User: The target is a response regulatory domain-containing protein from Actinomycetota, and its site mixes exposed tryptophans with charged side chains and open loop backbone. How does an 88-residue minibinder cover the greasy parts while satisfying the polar ones?

Target: MPDVSDSTTNRKLKVLVYSDDVNVRQQVILALGRRPHPDLPELTYVEVATEPVVIQNMDAGHIDLVILDGEAVPAGGMGIAKQLKDEIYRCPPVIVLTGRPQDAWLATWSRAEAAVPHPIDPIQLAESVIALLRARVSA

Starting binder: HNMTKAEELQLIFNKLKNAVSDIDLSSGALRDLAFIIVDMAKEDGSPEELKDELEDMAEAIPDEKLKNELKDKFSLIIKIYEEFKAEQ

The two are predicted to dock like this:
Amino acid sequence: MPDVSDSTTNRKLKVLVYSDDVNVRQQVILALGRRPHPDLPELTYVEVATEPVVIQNMDAGHIDLVILDGEAVPAGGMGIAKQLKDEIYRCPPVIVLTGRPQDAWLATWSRAEAAVPHPIDPIQLAESVIALLRARVSA
Amino acid sequence: HNMTKAEELQLIFNKLKNAVSDIDLSSGALRDLAFIIVDMAKEDGSPEELKDELEDMAEAIPDEKLKNELKDKFSLIIKIYEEFKAEQ
């Protein structure tokens, strides 16, 4: 990288947020904001309501982290996470939003990097996102 | 076939809900299983491949009662898969 680095200020991270429920997507975006940690670039969001559009965006290869609502209809986020981990080359980190506490095993089965249960705790979500994005940026 | 993937997912979800209504799986879990069934059928997967996936899913379940109850349903789930695949 050049030492004069307007290029680092142009490197926004793209976060895909999947749920059929607009309120869930809004909660995620409000919890994270545009810059959840000073050591990260700003975030931009790609809101997605349907499974085919998740796949289309992930195939395009410009997503830095994906948040999938495990309670989404008709395609649940853990099934999508499993498909992404099976099919996407160098799949970016995946966070799933789980429903019932006893269903945490679905996140393990799907190979998501983190799980955040509903109702969304904004501190827990932000901590998970920051940790995964910091690891990604330093790699 | 003239069904959308969303319609296929809902169809398989309803069949699963009916077949396993007596065990404690969330609607989310059933939708995830429906997704696997629809996706695998489009890839022309064998019933053995589905059974392997079902075994992996059951092994992730920490509650032994639920794990064994799901395993007892494998033949019904595989039948749903075979019927759906035959209609493709």
């Amino acid at each position: 990288m050049p030492d004069v680095s307007d290029s680092t200020t142009n490197r926004k991270l793209k976060v895909l947020v999947y749920s059929d429920d607009v309120n869930v997507r809004q909660q995620v975006i409000l919890a994270l904001g545009r810059r959840p940690h000073p050591d990260l670039p700003e975030l931009t969001y790609v809101e997605v309501a349907t499974e085919p559009v998740v796949i289309q965006n992930m195939d395009a290869g410009h997503i830095d982290l994906v948040i999938l609502d495990g309670e989404a209809v008709p395609a649940g986020g853990m099934g999508i996470a499993k498909q992404l981990k099976d099919e996407i080359y160098r799949c970016p980190p995946v966070i799933v939003l789980t429903g019932r506490p006893q269903d945490a095993w679905l996140a393990t089965w799907s190979r998501a990097e983190a799980a955040v249960p509903h109702p969304i705790d904004p501190i827990q979500l932000a901590e998970s996102v920051i940790a995964l994005l910091r690891a990604r940026v330093s790699a | 076939h003239n069904m959308t993937k969303a319609e296929e997912l809902q169809l398989i979800f309803n069949k699963l809900k009916n077949a396993v209504s007596d065990i404690d799986l969330s609607s989310g879990a059933l939708r995830d299983l429906a997704f696997i069934i629809v996706d695998m059928a489009k890839e022309d997967g064998s019933p053995e491949e589905l059974k392997d996936e079902l075994e992996d899913m059951a092994e992730a379940i920490p509650d032994e009662k639920l794990k064994n109850e799901l395993k007892d349903k494998f033949s019904l789930i595989i039948k749903i898969y075979e019927e759906f695949k035959a209609e493709q």

Expert: Comparing variants with the template, the best binder so far, offers clues. All structures and binding outcomes here are computed, with no measurements behind them.

User: Binder Asp32, in helix 2, lies against target Met78, Gly79 and Trp109 and hydrogen-bonds to the Gly79 backbone. What is the predicted effect of D32V on binding?

Expert: Strongly positive, and this becomes the template. Val32 packs against target Met78, Leu106 and Trp109, probably sparing the cost of burying a charge. Binder Ser27 and Gly28 gain hydrogen bonds to target Glu71, and binder Ala6 reaches target Pro74.

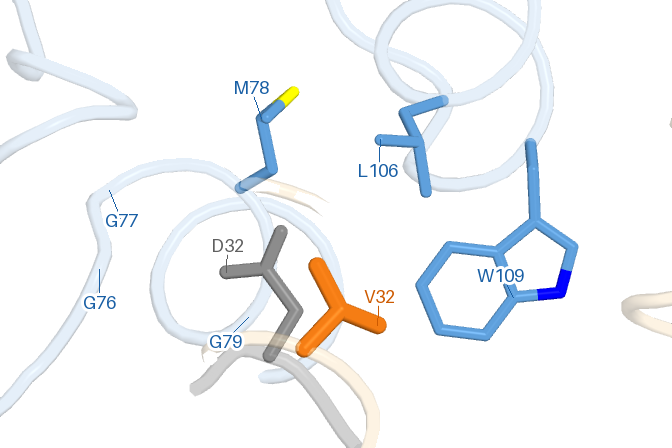
D32V, with the old side chain gray, the new one orange and target residues, including Met78, Leu106 and Trp109, blue. Only one of the repeated predictions is pictured each time, with dashes for its possible hydrogen bonds; the text follows the consensus of the predictions, so the two can differ.

User: That Ala6 is in helix 1. True or false: A6L is predicted to bind less tightly than the template.

Expert: True, much less tightly. Leu6 keeps target Pro74 and adds Thr50 and Pro52, so the extra contact may reflect crowding.

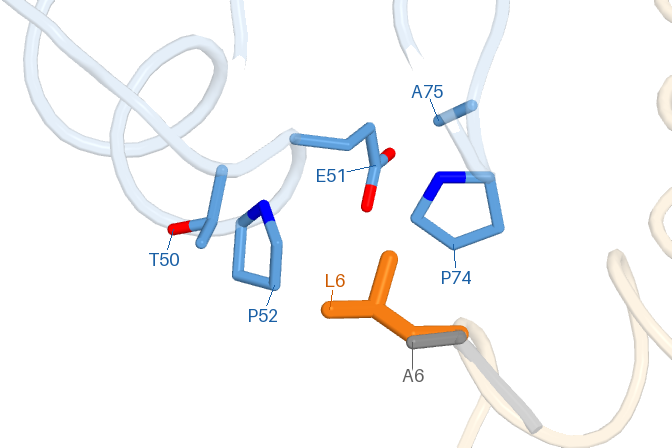
A6L beside target Thr50, Pro52 and Pro74.

User: Would A6Y, at the same contact with target Pro74, be expected to improve our hit?

Expert: No, a setback. Tyr6 still touches that proline, but binder Arg31 stops packing against it. Both replacements suggest that position 6 suits a small residue.

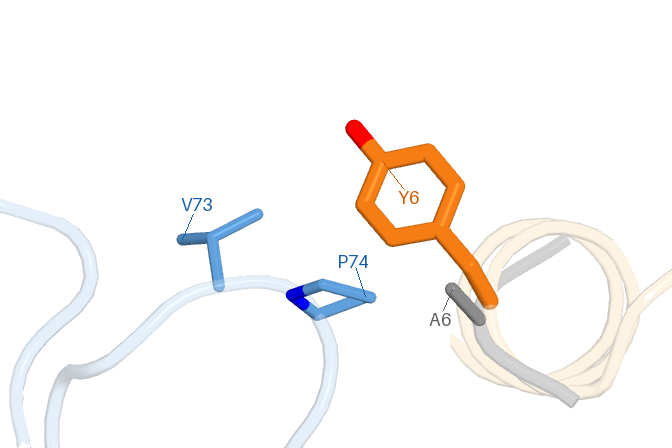
A6Y beside target Val73 and Pro74.

User: Binder Leu9, in helix 1, covers target Pro74 and Ala75. Does L9G strengthen or weaken the modelled complex?

Expert: It weakens it greatly. Gly9 makes no lasting contact, and binder Phe35 loses target Ile80 and Gln83. Glycine removes a hydrophobic support and may also loosen the helix.

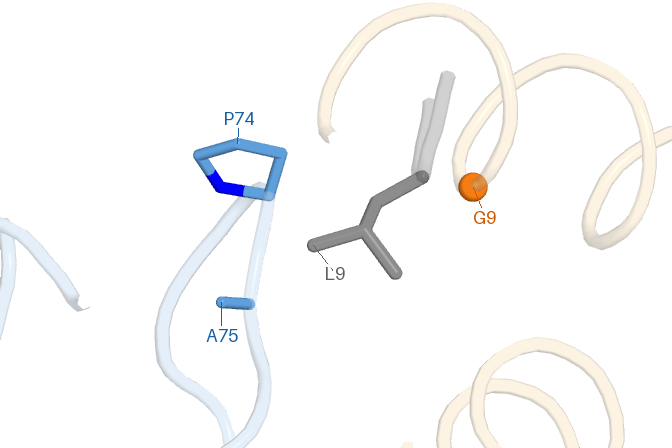
L9G beside target Pro74 and Ala75.

User: Binder Arg31, in helix 2, lies along target Val73, Pro74 and Gly76, hydrogen-bonding to the Pro74 backbone. Binder loop residue Pro62 meets target Trp105. What is the predicted effect of R31S/P62L?

Expert: Negative. Ser31 only grazes target Gly70 and Gly76, and Leu62 finds no steady partner. Either loss could be responsible.

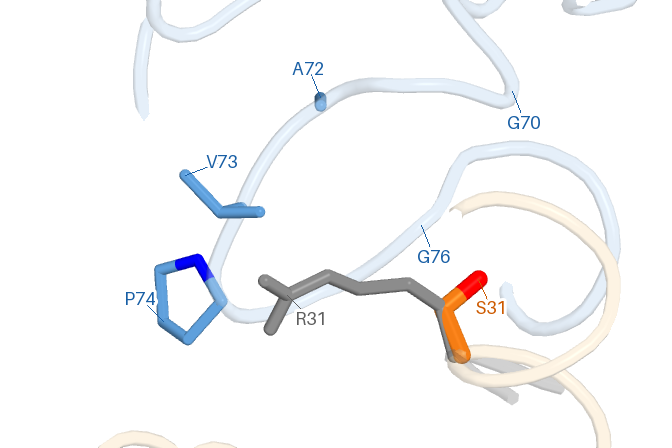
R31S beside target Gly70, Pro74 and Gly76.

User: Binder Ala6 touches target Pro74, and binder Ser27, in helix 2, bonds to target Glu71. True or false: A6L/S27N lowers predicted affinity.

Expert: True. Leu6 keeps the proline contact, while Asn27 loses the hydrogen bond. The contacts don't clearly explain why the drop is milder than with A6L alone.

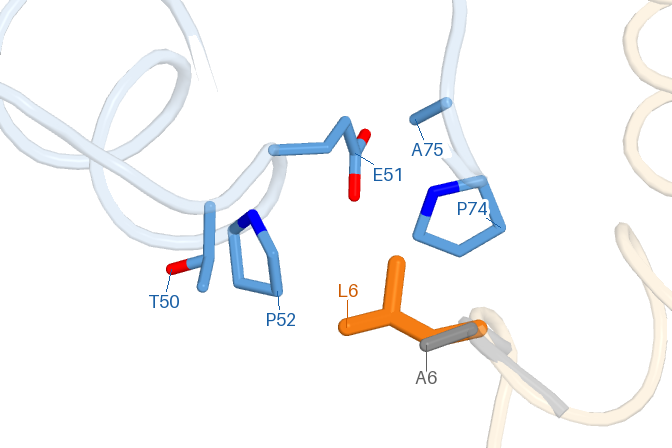
A6L near target Thr50, Pro74 and Ala75.

User: Binder loop residue Ser26 touches target Arg100 and hydrogen-bonds to Asp103, while binder Val32 meets target Met78, Leu106 and Trp109. Would switching to S26D/V32W improve predicted binding?

Expert: No, a large setback. Asp26 sits near target Glu71 and Asp103, and Trp32 trades target Leu106 for Gly79 and Lys82. Charge repulsion and excess bulk are both plausible causes.

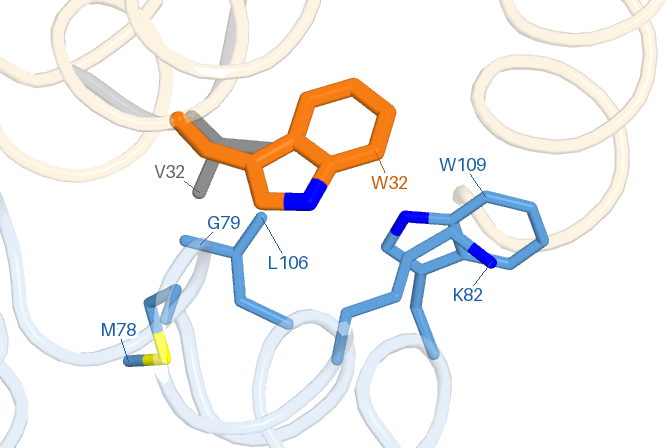
V32W among target Met78, Lys82, Leu106 and Trp109.

User: Binder Ala29, in helix 2, brushes target Trp105 and Leu106, and binder Arg31 holds the target's Pro74 loop. Does A29E/R31E strengthen or weaken the computed complex?

Expert: It weakens it sharply. Glu29 hydrogen-bonds to target Trp105 but approaches Asp103, while Glu31 hardly reaches the loop. Repulsion and the lost arginine contacts may both contribute.

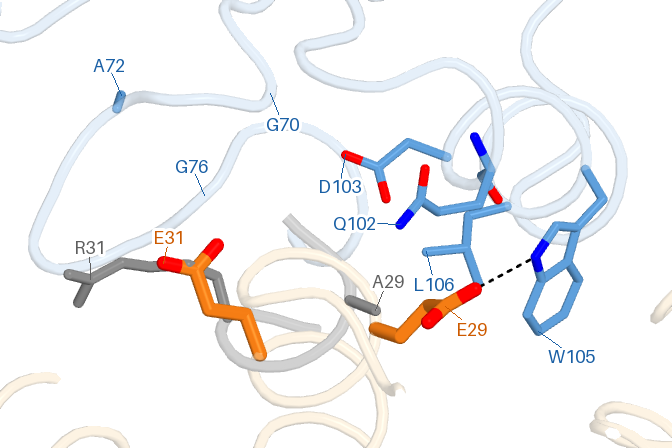
A29E/R31E with target Gly76, Asp103, Trp105 and Leu106.

User: Binder Asp39, in helix 2, just skims target Gln83. What is the expected effect of D39Y on binding?

Expert: Negative. Tyr39 packs against target Gln83 and Glu87 and hydrogen-bonds to the latter. However, binder Gly28 loses its bond to target Glu71, and binder Arg31 its packing against target Pro74, which may outweigh the gain.

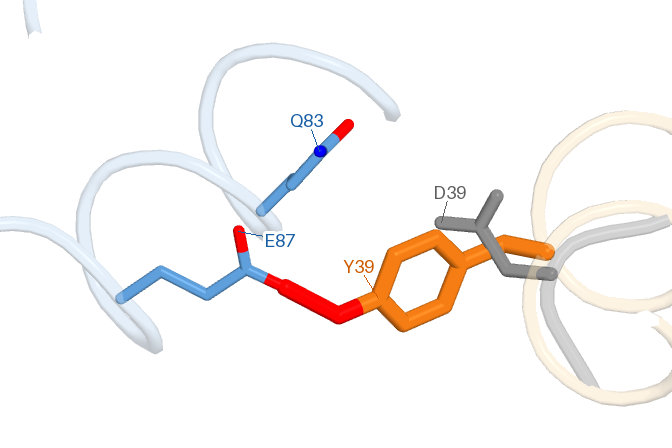
D39Y beside target Gln83 and Glu87.

User: Take binder Arg31, on the target's Pro74 loop, and Asp39, near target Gln83. True or false: R31Q/D39P is predicted to bind less tightly.

Expert: True, by a wide margin. Gln31 retains only target Gly76, and Pro39 has no stable contact. Besides the lost hold on the loop, proline may distort helix 2.

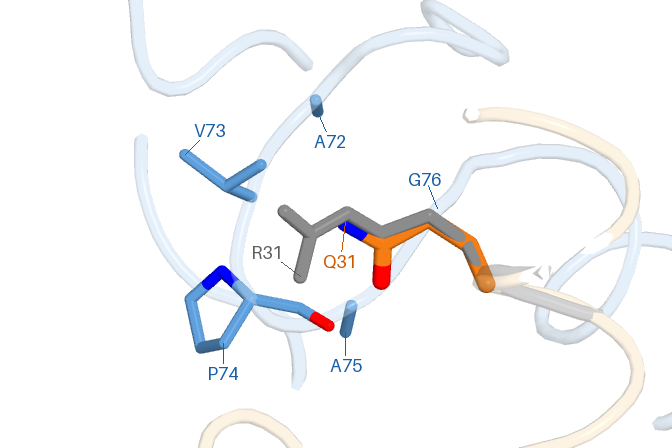
R31Q beside target Val73, Pro74 and Gly76.

User: Would S26W, replacing the binder serine next to target Arg100 and Asp103, improve our hit in the predictions?

Expert: No, a major setback. Trp26 scarcely touches target Asp103, and both neighbouring hydrogen bonds to target Glu71 disappear. The ring probably cannot fit where serine does.

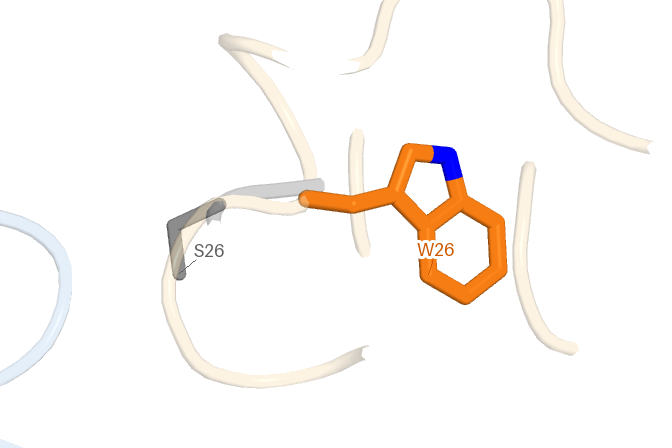
S26W, with the old binder laid onto the new pose and no target residue close enough to draw.

User: Binder Leu9 covers target Pro74 and Ala75, and binder Phe35, in helix 2, covers target Gly79, Ile80 and Gln83. Does L9F/F35N strengthen or weaken the predicted complex?

Expert: It weakens it greatly. Phe9 keeps both partners, but Asn35 keeps only the glycine. Lost aromatic packing is a likely cause, though the mutations aren't tested separately.

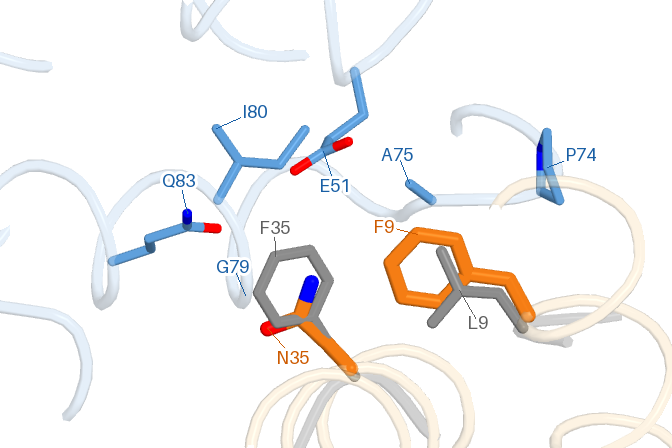
L9F/F35N with target Pro74, Ala75, Gly79 and Ile80.

User: Binder Lys5, in helix 1, forms a salt bridge with target Glu51. How does K5R affect predicted binding?

Expert: Positively, so Arg5 joins Val32 in the template. It keeps the packing and the salt bridge. Its guanidinium may pair better with the carboxylate, although the contacts alone don't explain the gain.

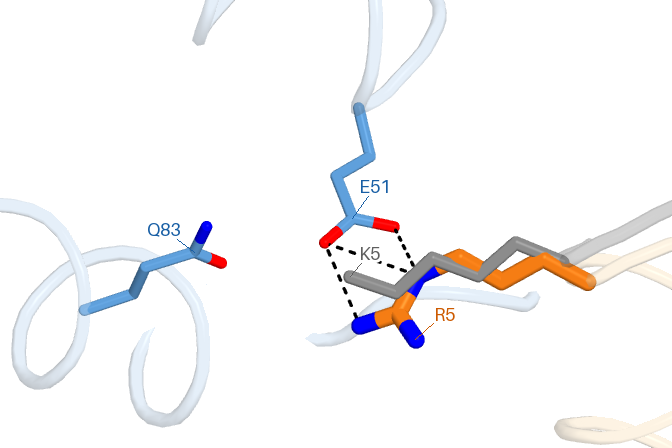
K5R with target Glu51 and Gln83.

User: Binder Arg5 now pairs with target Glu51, and binder Ala29 rests on target Trp105 and Leu106. True or false: R5K/A29S should bind less tightly in the model.

Expert: True. Lys5 keeps the bridge, while Ser29 only skirts target Asp103, Trp105 and Leu106. Undoing K5R could account for the drop, so serine's share is unclear.

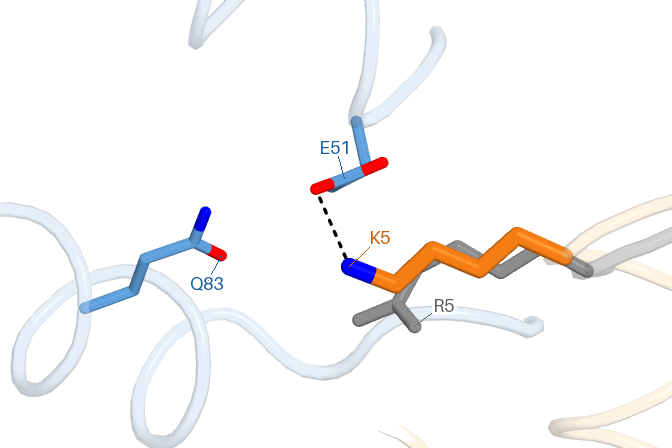
R5K with target Glu51 and Gln83.

User: Binder Ser26 bonds to target Asp103, and binder Arg31 to target Pro74. Would swapping the template for S26Y/R31M be a predicted improvement?

Expert: No, a severe setback. No reliable bound arrangement emerges, so losing those hydrogen bonds is only a possible explanation.

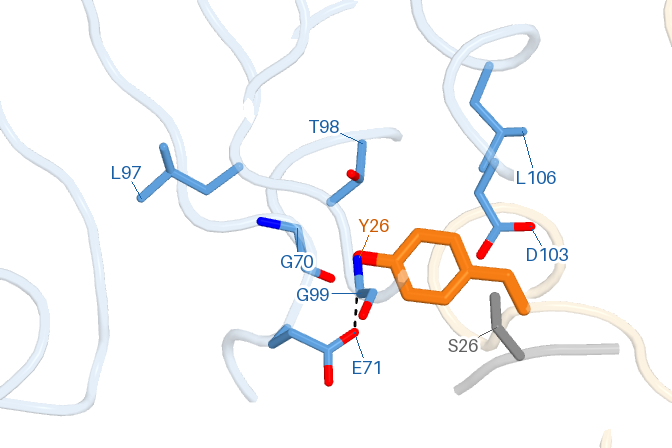
S26Y with target Glu71, Asp103 and Leu106.

User: Does R5Y, at the binder's salt bridge to target Glu51, strengthen or weaken the modelled complex?

Expert: It weakens it. Tyr5 touches the glutamate but cannot form the bridge, and binder Phe35 loses target Glu51 and Ile80. Positive charge appears to matter here.

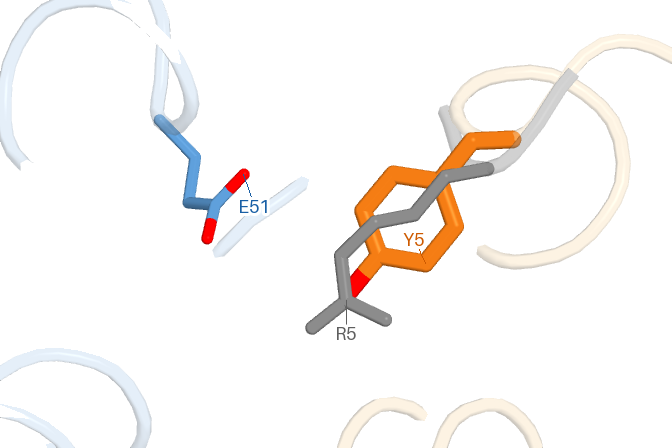
R5Y beside target Glu51.

User: Binder Arg31 lines the target's Pro74 loop, and binder Phe35 currently meets target Glu51, Gly79 and Ile80. What is the computed effect of R31F/F35V?

Expert: Strongly negative. The binder's placement is too uncertain to describe contacts. Removing a hydrogen-bond donor and shrinking a packing residue may leave helix 2 poorly anchored.

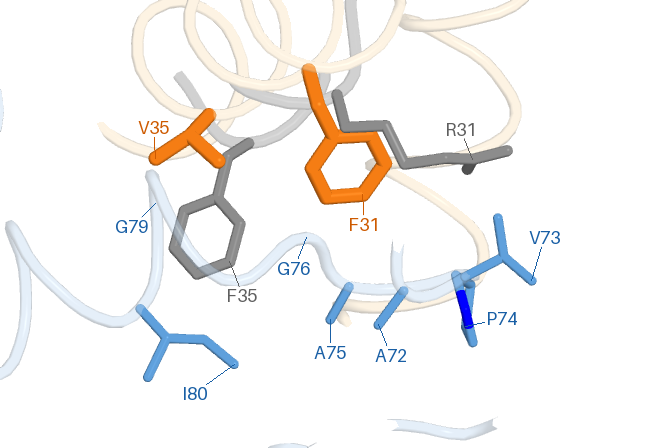
R31F/F35V with target Val73, Pro74, Gly79 and Ile80.

User: Binder Asp39 now has no steady partner, and Ala60, in binder helix 3, lightly touches target Trp105 and Trp109. True or false: D39N/A60F is predicted to bind less tightly.

Expert: False; it is predicted to bind more tightly, and both mutations enter the template. Phe60 packs against target Thr108 and Trp109, while Asn39 grazes target Gln83. Added aromatic packing, removal of an acid, or both may help.

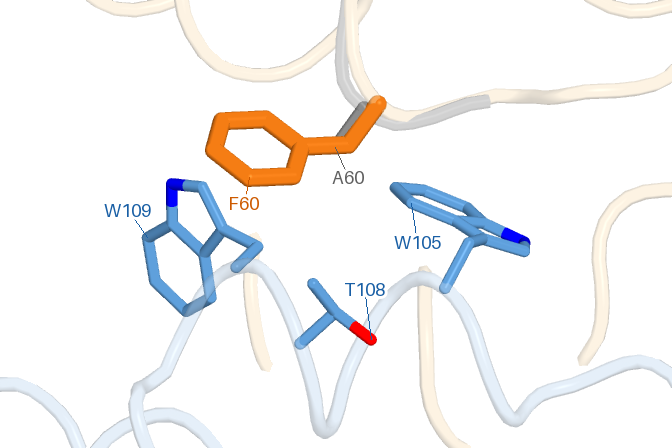
A60F beside target Trp105, Thr108 and Trp109.

User: With binder Leu9 on target Pro74 and Ala75, and binder Phe60 on target Thr108 and Trp109, would L9A/F60M improve expected binding?

Expert: No, a large setback. Met60 keeps both partners, but Ala9 loses its own, and binder Arg5 parts from target Glu51. The resemblance to L9G points toward position 9, without clearing methionine.

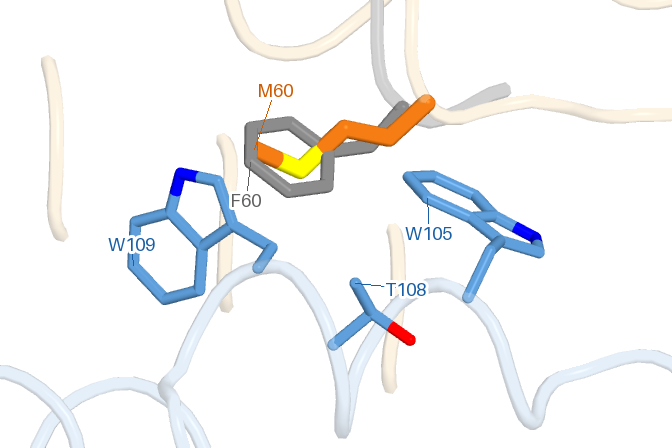
F60M beside target Trp105, Thr108 and Trp109.

User: Which variant ranks highest overall?

Expert: K5R/D32V/D39N/A60F, which has a confidently modelled interface and is predicted to bind far better than the start.

Its sequence: HNMTRAEELQLIFNKLKNAVSDIDLSSGALRVLAFIIVNMAKEDGSPEELKDELEDMAEFIPDEKLKNELKDKFSLIIKIYEEFKAEQ

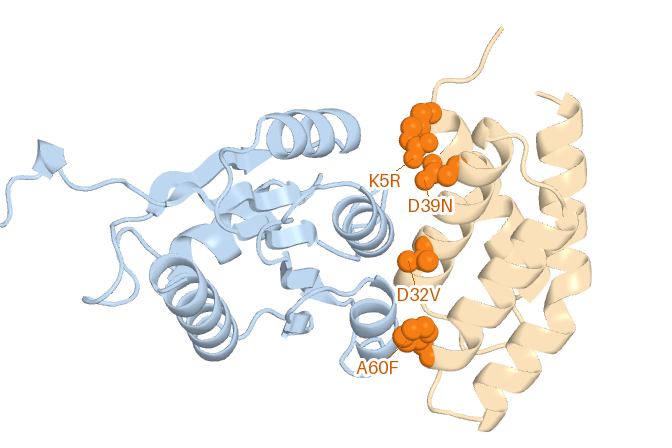
The whole final complex, with the target pale blue, the binder pale orange and side chains that differ from the start as orange spheres.

User: What does this target want from a binder?

Expert: The predictions favor a hydrophobic centre: compact Val32 against target Met78, Leu106 and Trp109, with Leu9 over target Pro74 and Ala75. Aromatic rings at binder positions 35 and 60 and neutral Asn39 also look suitable, though that evidence comes from paired mutations.

Around this centre, they favor arginine at binder position 5 for target Glu51, small polar Ser26 for target Asp103, and alanine at binder position 6. Binder Arg31 seems to suit the target's Pro74 loop, since every replacement fares worse, although always alongside another mutation.

They argue against burying an acid at binder position 32, stripping the side chain from position 9, adding bulk at 6, 26 or 39, and probably placing acids near target Glu71 and Asp103.